Mutating a nanobody against an archaeal RidA family protein

Our target is a RidA family protein from Archaea: MKKEAVKTGPAPLGLPFSPAVRFGELLFVSGQGPIDKSGKVILGDITTQTKATLENLKRILEAAGSNMDCVLQTTVYLRDLAEYSGMNEAYSSFFHDPKPARTTVQAGNLLFGMKVEVQGIAYVPEKQKQ

Our starting nanobody, numbered sequentially along its chain, is: EVQLVESGGGVVQPGGSLRLSCAASGFTLRLYGMAWYRQAAGIERELIASIFDADFINYVDSVKGRFTISRDNSENTMYLQMNSLRAEDTGLYYCARVSLNFFGPGYWGQGTLVTVSS

Backbone model:
């Protein structure tokens, strides 16, 4: 069994990390941030940034044949833990029961002055490809 | 309109140096991921350096220690300082705007030619 990178766009992006890696039925998704469809960093409040971040997680999952209901674990990095409640408010609308396991921590710094970054681990349903 | 214009290419001896520039217009360069790619004859474009923030810069192994990517946000311009040039560095160099959401095709300049020959 070999790990495989998920394909999300033009093949020769060349960054030293993959959008996501699949191994068997497990899917490991790189940390997502608040980036809009044009690739621009979103500098809004924590609610705006969390929604954008989780929409990007959803897009990666769907490209891999998975979805948000298949998420097993998230790791949430906040630049400032004081924004935990605002993050939770936006986050809660993206997951149905049973909710993924979660860790939330304060990061020392995030790229571009982002307020939030989210990594996910999910599974890929064997009989459904999207 | 998004535009990227490369300049600074030329003919240089092995061991020499060049500095490439990428002037950006139509967007604020510092809010996006940016990269340099090169294309040798008969080969697909390859990423050689990327910059997403001052603290997040990546190089492929073949250029580490010889090339330095940087940007000047006040001039909306990205640079590639190329030192210790080798024959295998010959190619067409493109600047690009890349997307950290992994789905955008990015935007490309027209390229600037670098020729390293004895």
């Amino acid at each position: 069994m070999k790990k495989e990178a998920v394909k999300t766009g033009p093949a020769p992006l060349g960054l030293p990390f993959s959008p996501a890696v699949r191994f068997g039925e497990l899917l490991f998704v790189s940390g997502q941030g608040p980036i809009d469809k044009s690739g621009k960093v979103i500098l809004g409040d924590i609610t705006t940034q969390t929604k954008a971040t989780l929409e990007n997680l959803k897009r990666i999952l769907e490209a891999a044949g998975s979805n948000m209901d298949c998420v097993l674990q998230t790791t949430v990095y906040l630049r400032d833990l004081a924004e935990y409640s605002g993050m939770n408010e936006a986050y809660s609308s993206f997951f149905h029961d049973p909710k993924p396991a979660r860790t939330t921590v304060q990061a020392g710094n995030l790229l571009f002055g982002m307020k939030v970054e989210v990594q996910g681990i999910a599974y890929v349903p064997e009989k459904q490809k999207q | 309109e998004v535009q990227l214009v490369e300049s600074g290419g030329g003919v240089v001896q092995p061991g020499g140096s060049l500095r490439l520039s990428c002037a950006a217009s139509g967007f604020t360069l510092r809010l996006y991921g940016m990269a340099w790619y090169r294309q040798a004859a008969g080969i697909e474009r390859e990423l050689i350096a990327s910059i997403f923030d001052a603290d997040f810069i990546n190089y492929v192994d073949s250029v580490k220690g010889r090339f330095t990517i940087s940007r000047d946000n006040s001039e909306n311009t990205m640079y590639l300082q190329m030192n210790s040039l080798r024959a295998e560095d010959t190619g067409l160099y493109y600047c690009a705007r890349v997307s950290l959401n992994f789905f955008g095709p990015g935007y490309w300049g027209q390229g600037t030619l670098v020729t390293v020959s004895s």

Every structure and effect here comes from computational prediction, and none is confirmed by experiment.

1. We begin with p.Leu31Arg and p.Leu100Asp. Binder Leu31, in CDR1, rests against target Lys40 and shares a backbone hydrogen bond with Val41, while binder Leu100, in CDR3, contacts target Ile35 and Phe112. For this variant, binding probably deteriorates sharply. No reliable pose emerges, so we can only suspect that charges suit these leucine sites poorly. The starting design remains the baseline.

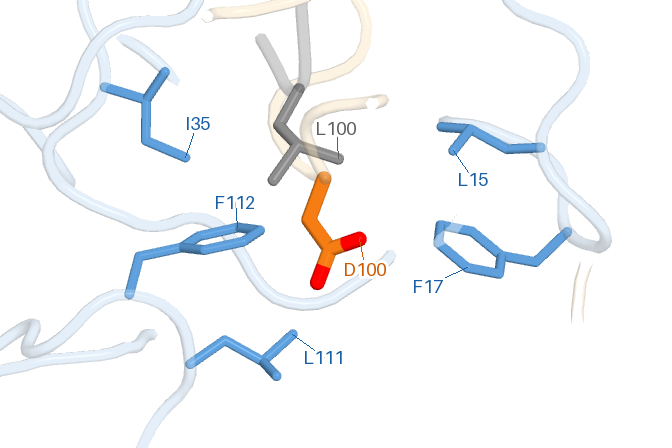
Here is p.Leu100Asp near target Ile35 and Phe112, with the old side chain gray, the new one orange and target residues blue. Only one of the repeated predictions is pictured each time, with dashes for its possible hydrogen bonds; the description keeps to bonds found in a majority of the models.

2. Next come p.Ser99Asn, p.Phe103Leu and p.Gly104Ser, all in CDR3. Binder Phe103 lies against target Thr8, Arg59, Ile60 and Ala63; the other two make only glancing contact. The substitutions enhance predicted affinity and enter the baseline. In a shifted pose, Asn99 hydrogen-bonds to the backbone of target Lys37, while Leu103 pairs backbones with target Leu13 and meets Leu15, Phe17 and Pro19. Leucine plausibly suits this hydrophobic patch, though we cannot credit any one mutation.

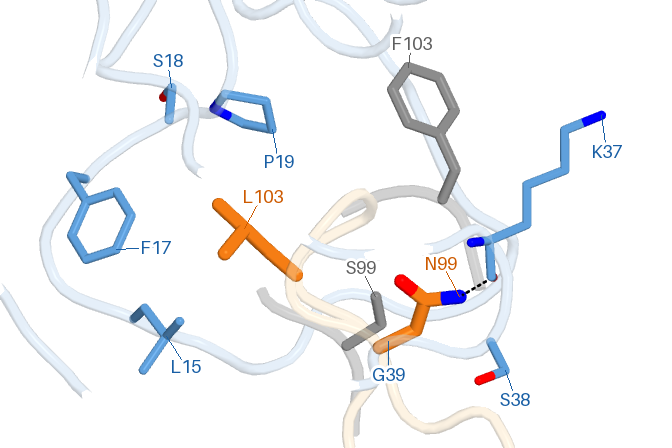
We see p.Phe103Leu and p.Ser99Asn near target Phe17, Pro19 and Lys37, with the old binder laid onto the new pose.

3. Now take p.Arg30Val and p.Phe102Ser. Binder Arg30 grazes target Leu43 and Phe112, and binder Phe102 leans on target Thr8. Following these mutations, the modelled complex shows greatly impaired binding, so the baseline stays. Ser102 bonds to target Thr8 through its backbone, but hydrogen bonds from binder Tyr32 to target Ser38 and binder Leu103 to target Leu13 disappear. Perhaps a large side chain at 102 helps position CDR3.

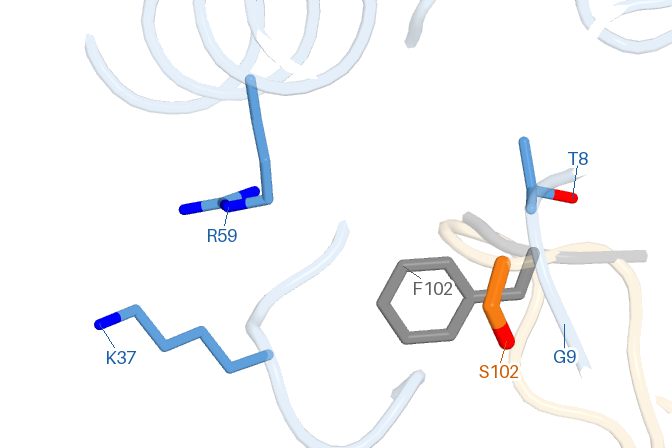
This is p.Phe102Ser beside target Thr8, Gly9 and Arg59.

4. This round brings p.Gly33Ala in CDR1 and p.Asn58Tyr in CDR2. Binder Gly33 scarcely reaches target Phe112, and Asn58 only brushes target Leu15 and Pro16. Should the binder carry both, its affinity is expected to rise, and we keep them. Ala33 still makes little contact, but Tyr58 settles against target Leu15 and Pro16, and the binder's framework Tyr37 regains a hydrogen bond to the backbone of target Leu13. The ring may cover this nonpolar surface better than a short amide, although alanine could contribute too.

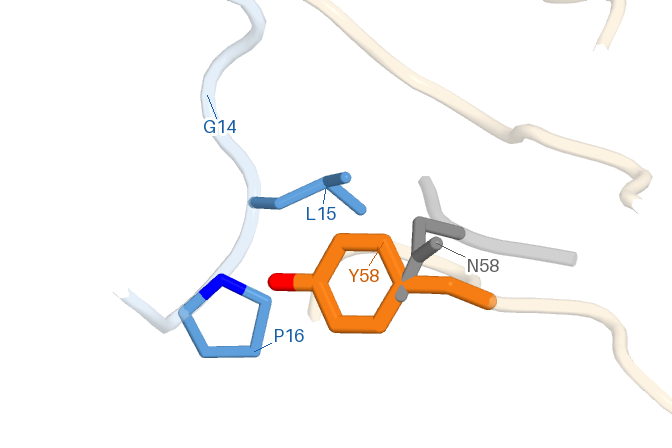
Target Gly14, Leu15 and Pro16 appear with p.Asn58Tyr.

5. Consider p.Ala33Phe, p.Phe52Thr and p.Phe102Asp. Binder Ala33 sits near target Phe112, Phe52 in CDR2 covers target Leu15, Leu111 and Phe112, and Phe102 contacts target Thr8. The trio is worth a look, because it severely impairs predicted binding. With no trustworthy pose, crowding at 33 and lost aromatic surface at 52 and 102 are only guesses. The baseline stands.

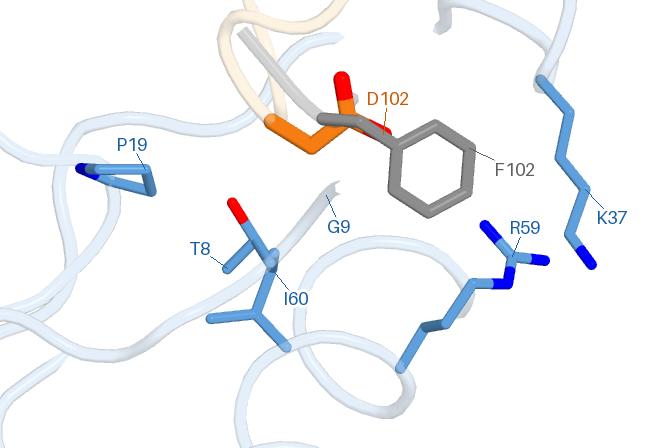
We see p.Phe102Asp with target Thr8, Pro19 and Arg59.

6. We turn to p.Tyr32Asn, p.Leu103Gln and p.Pro105Asp. Binder Tyr32 bonds to target Ser38 and lies along Gly39 and Lys40; binder Leu103 holds target Leu13, Phe17 and Pro19; binder Pro105 skims target Ala11 and Leu13. For this variant, binding probably deteriorates greatly, and we set it aside. The pose moves, all three new residues make only faint contact, and binder Leu31 lets go of its partners. Polar replacements seem unable to supply the lost packing.

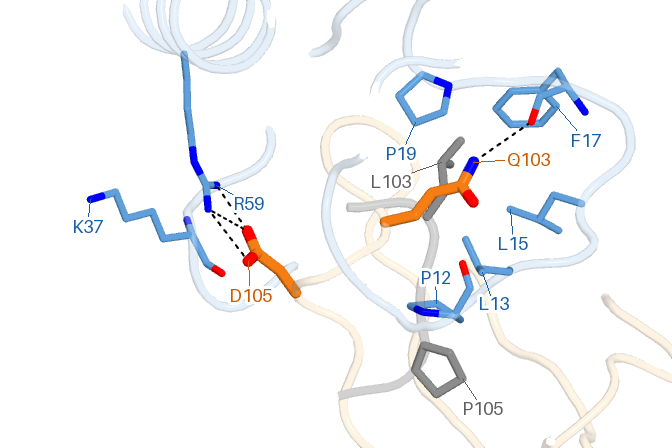
Here are p.Leu103Gln and p.Pro105Asp with target Leu13, Phe17, Pro19 and Lys37.

7. Next are p.Arg30Ile, p.Tyr32Leu and p.Asn101Tyr. Binder Arg30 is peripheral, Tyr32 engages target Ser38 through Lys40, and binder Asn101 hydrogen-bonds to target Asn56, Arg59 and the backbones of Ile35 and Asp36. The substitutions strongly reduce computed affinity and are dropped. The binder repositions, its residues 30 and 32 disengage, and Tyr101 lies against target Gly31, Gln32 and Ile35. That packing apparently cannot replace the amide's hydrogen bonds and the CDR1 contacts.

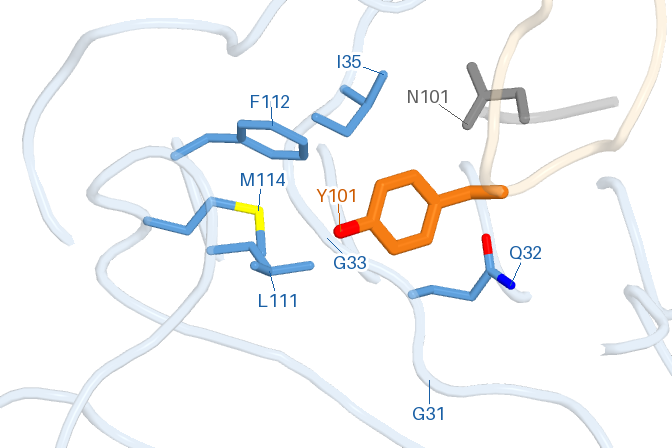
This is p.Asn101Tyr near target Gly31, Gln32 and Ile35.

8. Now we have p.Asp53Tyr and p.Arg97Thr. Binder Asp53, in CDR2, touches target Phe112 and hydrogen-bonds to its backbone, while Arg97, in CDR3, grazes target Ser38. Should the binder carry this pair, its predicted affinity will fall, so the baseline holds. Tyr53 contacts target Leu111 and Phe112 without that bond, and a pose shift takes binder Tyr58 off its patch. A short carboxylate probably suits this backbone site better than a bulky ring.

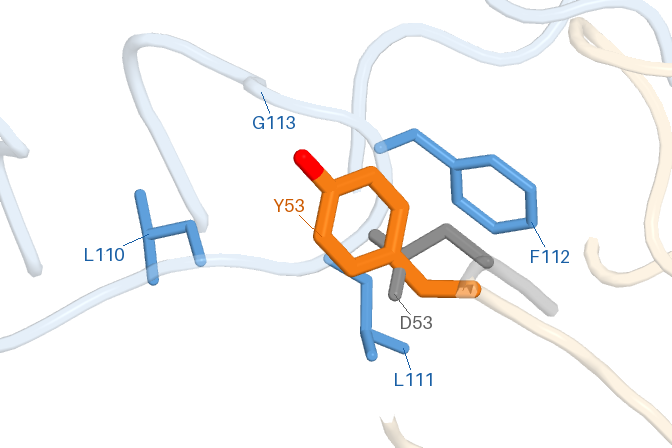
Target Leu111, Phe112 and Gly113 appear with p.Asp53Tyr.

9. Take p.Asp53Ser, p.Ala54Glu and p.Leu103Gly. Binder Asp53 bonds to target Phe112, binder Ala54 has no stable partner, and Leu103 engages target Leu13, Phe17 and Pro19. Following these mutations, the complex shows impaired binding in the prediction, and none is kept. Ser53 loses the bond, Glu54 finds no partner, and Gly103 loses both packing and backbone pairing. The leucine side chain may help hold its own backbone in place.

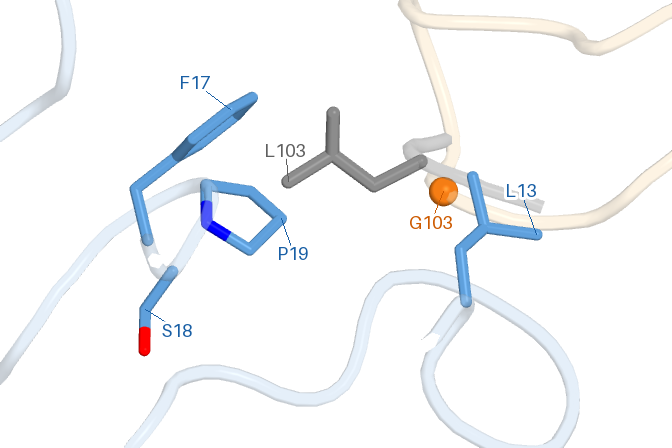
We see p.Leu103Gly beside target Leu13, Phe17 and Pro19.

10. This round combines p.Leu31Val, p.Tyr58Ile and p.Leu103Trp. The old residues contact, respectively, target Lys40, Val41 and Leu43; Leu15 and Pro16; and Leu13, Phe17 and Pro19. The set deserves a look, because it stays hydrophobic yet impairs predicted binding. Val31 loses target Leu43, Ile58 trades target Pro16 for Gly14, and binder Trp103 spreads further but forfeits the backbone bond to target Leu13. Shape seems to matter alongside hydrophobicity. The baseline is unchanged.

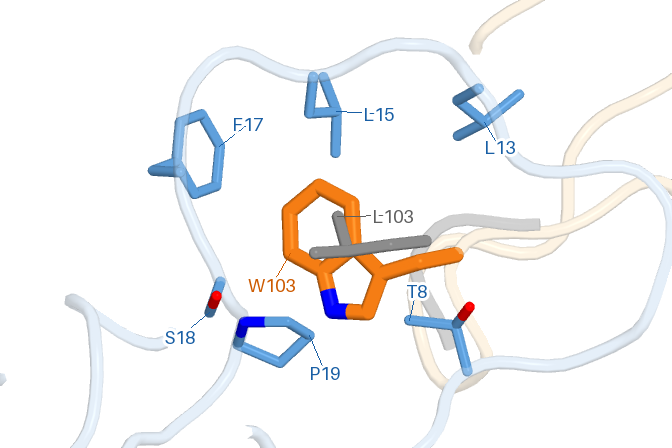
Here is p.Leu103Trp among target Thr8, Leu13, Leu15, Phe17 and Pro19.

11. We move to p.Leu29Phe and p.Phe102Arg. Binder Leu29, in CDR1, has no lasting target contact, while Phe102 rests on target Thr8 and bonds to it through its own backbone. For this variant, binding probably improves, and it becomes the baseline. Phe29 stays off the interface; Arg102 keeps the bond and lies against target Gly9. Binder Leu31 adds packing with target Val41, and binder Asn101 moves its packing from target Ile35 to Asp36. These small changes do not clearly explain the gain.

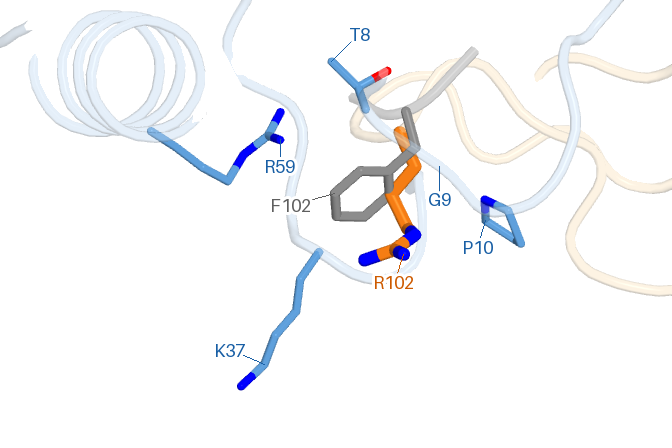
This is p.Phe102Arg near target Thr8, Gly9 and Pro10.

12. Consider p.Thr28Trp and p.Val98Thr. Binder Thr28, in CDR1, brushes target Lys40, and Val98, in CDR3, presses against target Leu13. The substitutions greatly reduce expected affinity, so we keep neither. There is no dependable pose to inspect. A hydroxyl facing leucine may be costly, or the large indole may not fit.

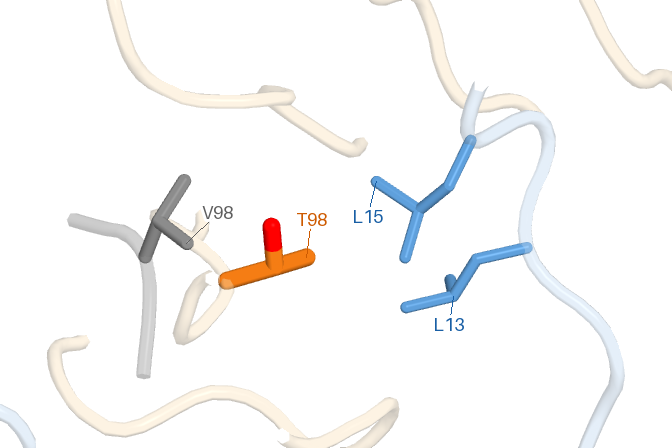
Target Leu13 and Leu15 appear with p.Val98Thr.

13. Next come p.Leu31Phe, p.Phe56Tyr and p.Asn99Glu. Binder Leu31 holds target Lys40, Val41 and Leu43; Phe56, in CDR2, covers target Asn109 through Leu111; and binder Asn99 bonds to the backbone of target Lys37. Should the binder carry these, its modelled affinity will fall steeply, leaving the baseline in place. Phe31 keeps the packing but loses its backbone bond, Tyr56 retains only target Leu111, and binder residues 99 and 101 lose their bonds to target backbone. Glutamate's side chain, unlike asparagine's, cannot donate a hydrogen bond, which may contribute.

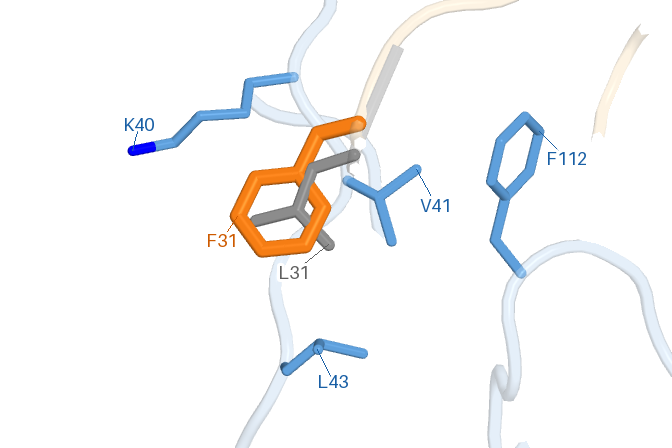
We see p.Leu31Phe with target Lys40, Val41 and Leu43.

14. Now p.Tyr58Asn and p.Asn99Ser restore two starting residues. Binder Tyr58 covers target Leu15 and Pro16, and Asn99 bonds to target Lys37. Following these reversions, the complex shows weaker predicted binding, so the baseline stays. The pose shifts, and both replacements make only light contact. This suggests that at least one of Tyr58 and Asn99 matters, without separating them.

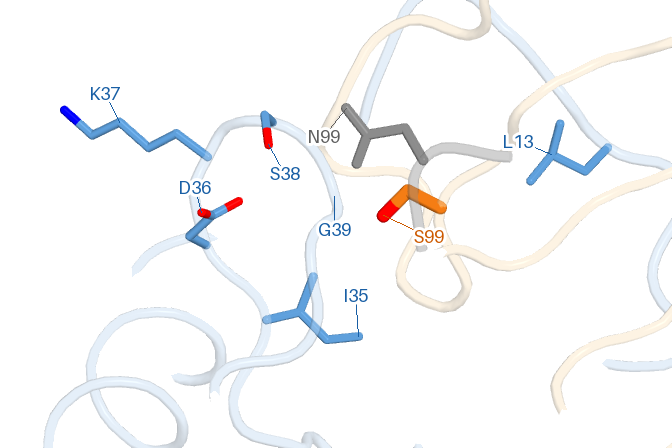
Here is p.Asn99Ser near target Ile35, Lys37 and Gly39.

15. Take p.Tyr58Phe, p.Asn99Tyr and p.Arg102Asp. The old residues engage, respectively, target Leu15 and Pro16, the Lys37 backbone, and Thr8 and Gly9. This combination merits a look, because it badly impairs computed binding. In an altered pose, Phe58 keeps only target Pro16, Tyr99 exchanges its bond for packing against target Ser38 and Gly39, and binder Asp102 hardly makes contact. Lost CDR3 hydrogen bonds are a plausible cause, and we retain the baseline.

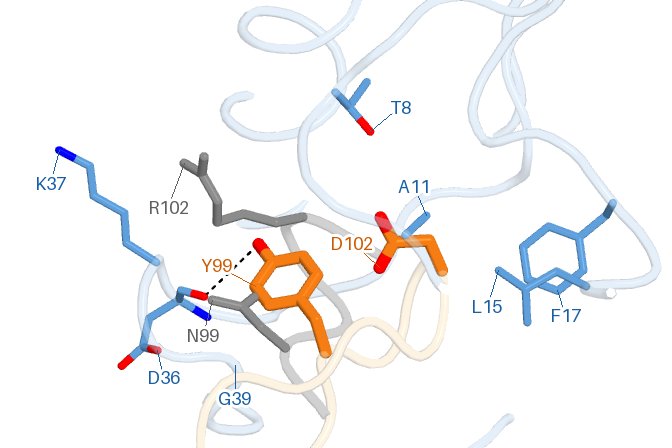
We see p.Asn99Tyr and p.Arg102Asp with target Thr8, Lys37 and Gly39.

The best design therefore comes from round 11 and is predicted to bind far better than the start. It carries p.Leu29Phe, p.Gly33Ala, p.Asn58Tyr, p.Ser99Asn, p.Phe102Arg, p.Phe103Leu and p.Gly104Ser.

Its sequence is: EVQLVESGGGVVQPGGSLRLSCAASGFTFRLYAMAWYRQAAGIERELIASIFDADFIYYVDSVKGRFTISRDNSENTMYLQMNSLRAEDTGLYYCARVNLNRLSPGYWGQGTLVTVSS

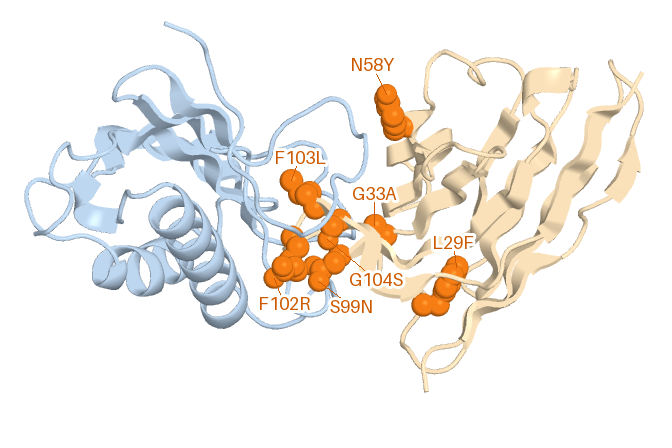
The whole final complex shows the target in pale blue, the binder in pale orange and side chains that differ from the start as orange spheres.

So what does this target want? Because the mutations come in groups, each preference is an inference. The predictions favor well-fitted hydrophobic side chains against its loops: binder Leu103 on target Phe17 and Pro19, Val98 on target Leu13, Leu100 on target Ile35, and Leu31 on target Lys40, Val41 and Leu43. They favor aromatic rings too, with binder Tyr58 over target Leu15 and Pro16, binder Phe52 and Phe56 around target Leu111, and binder Tyr32 along target Ser38 through Lys40.

They also favor short polar side chains that hydrogen-bond to target backbone, namely binder Asp53, Asn99 and Asn101, and a large residue such as arginine or phenylalanine at binder position 102. On the binder, they argue against serine or aspartate at 102, polar replacements at the hydrophobic contacts, and bulky rings at 31, 53, 99, 101 or 103 that offer packing at the price of a hydrogen bond.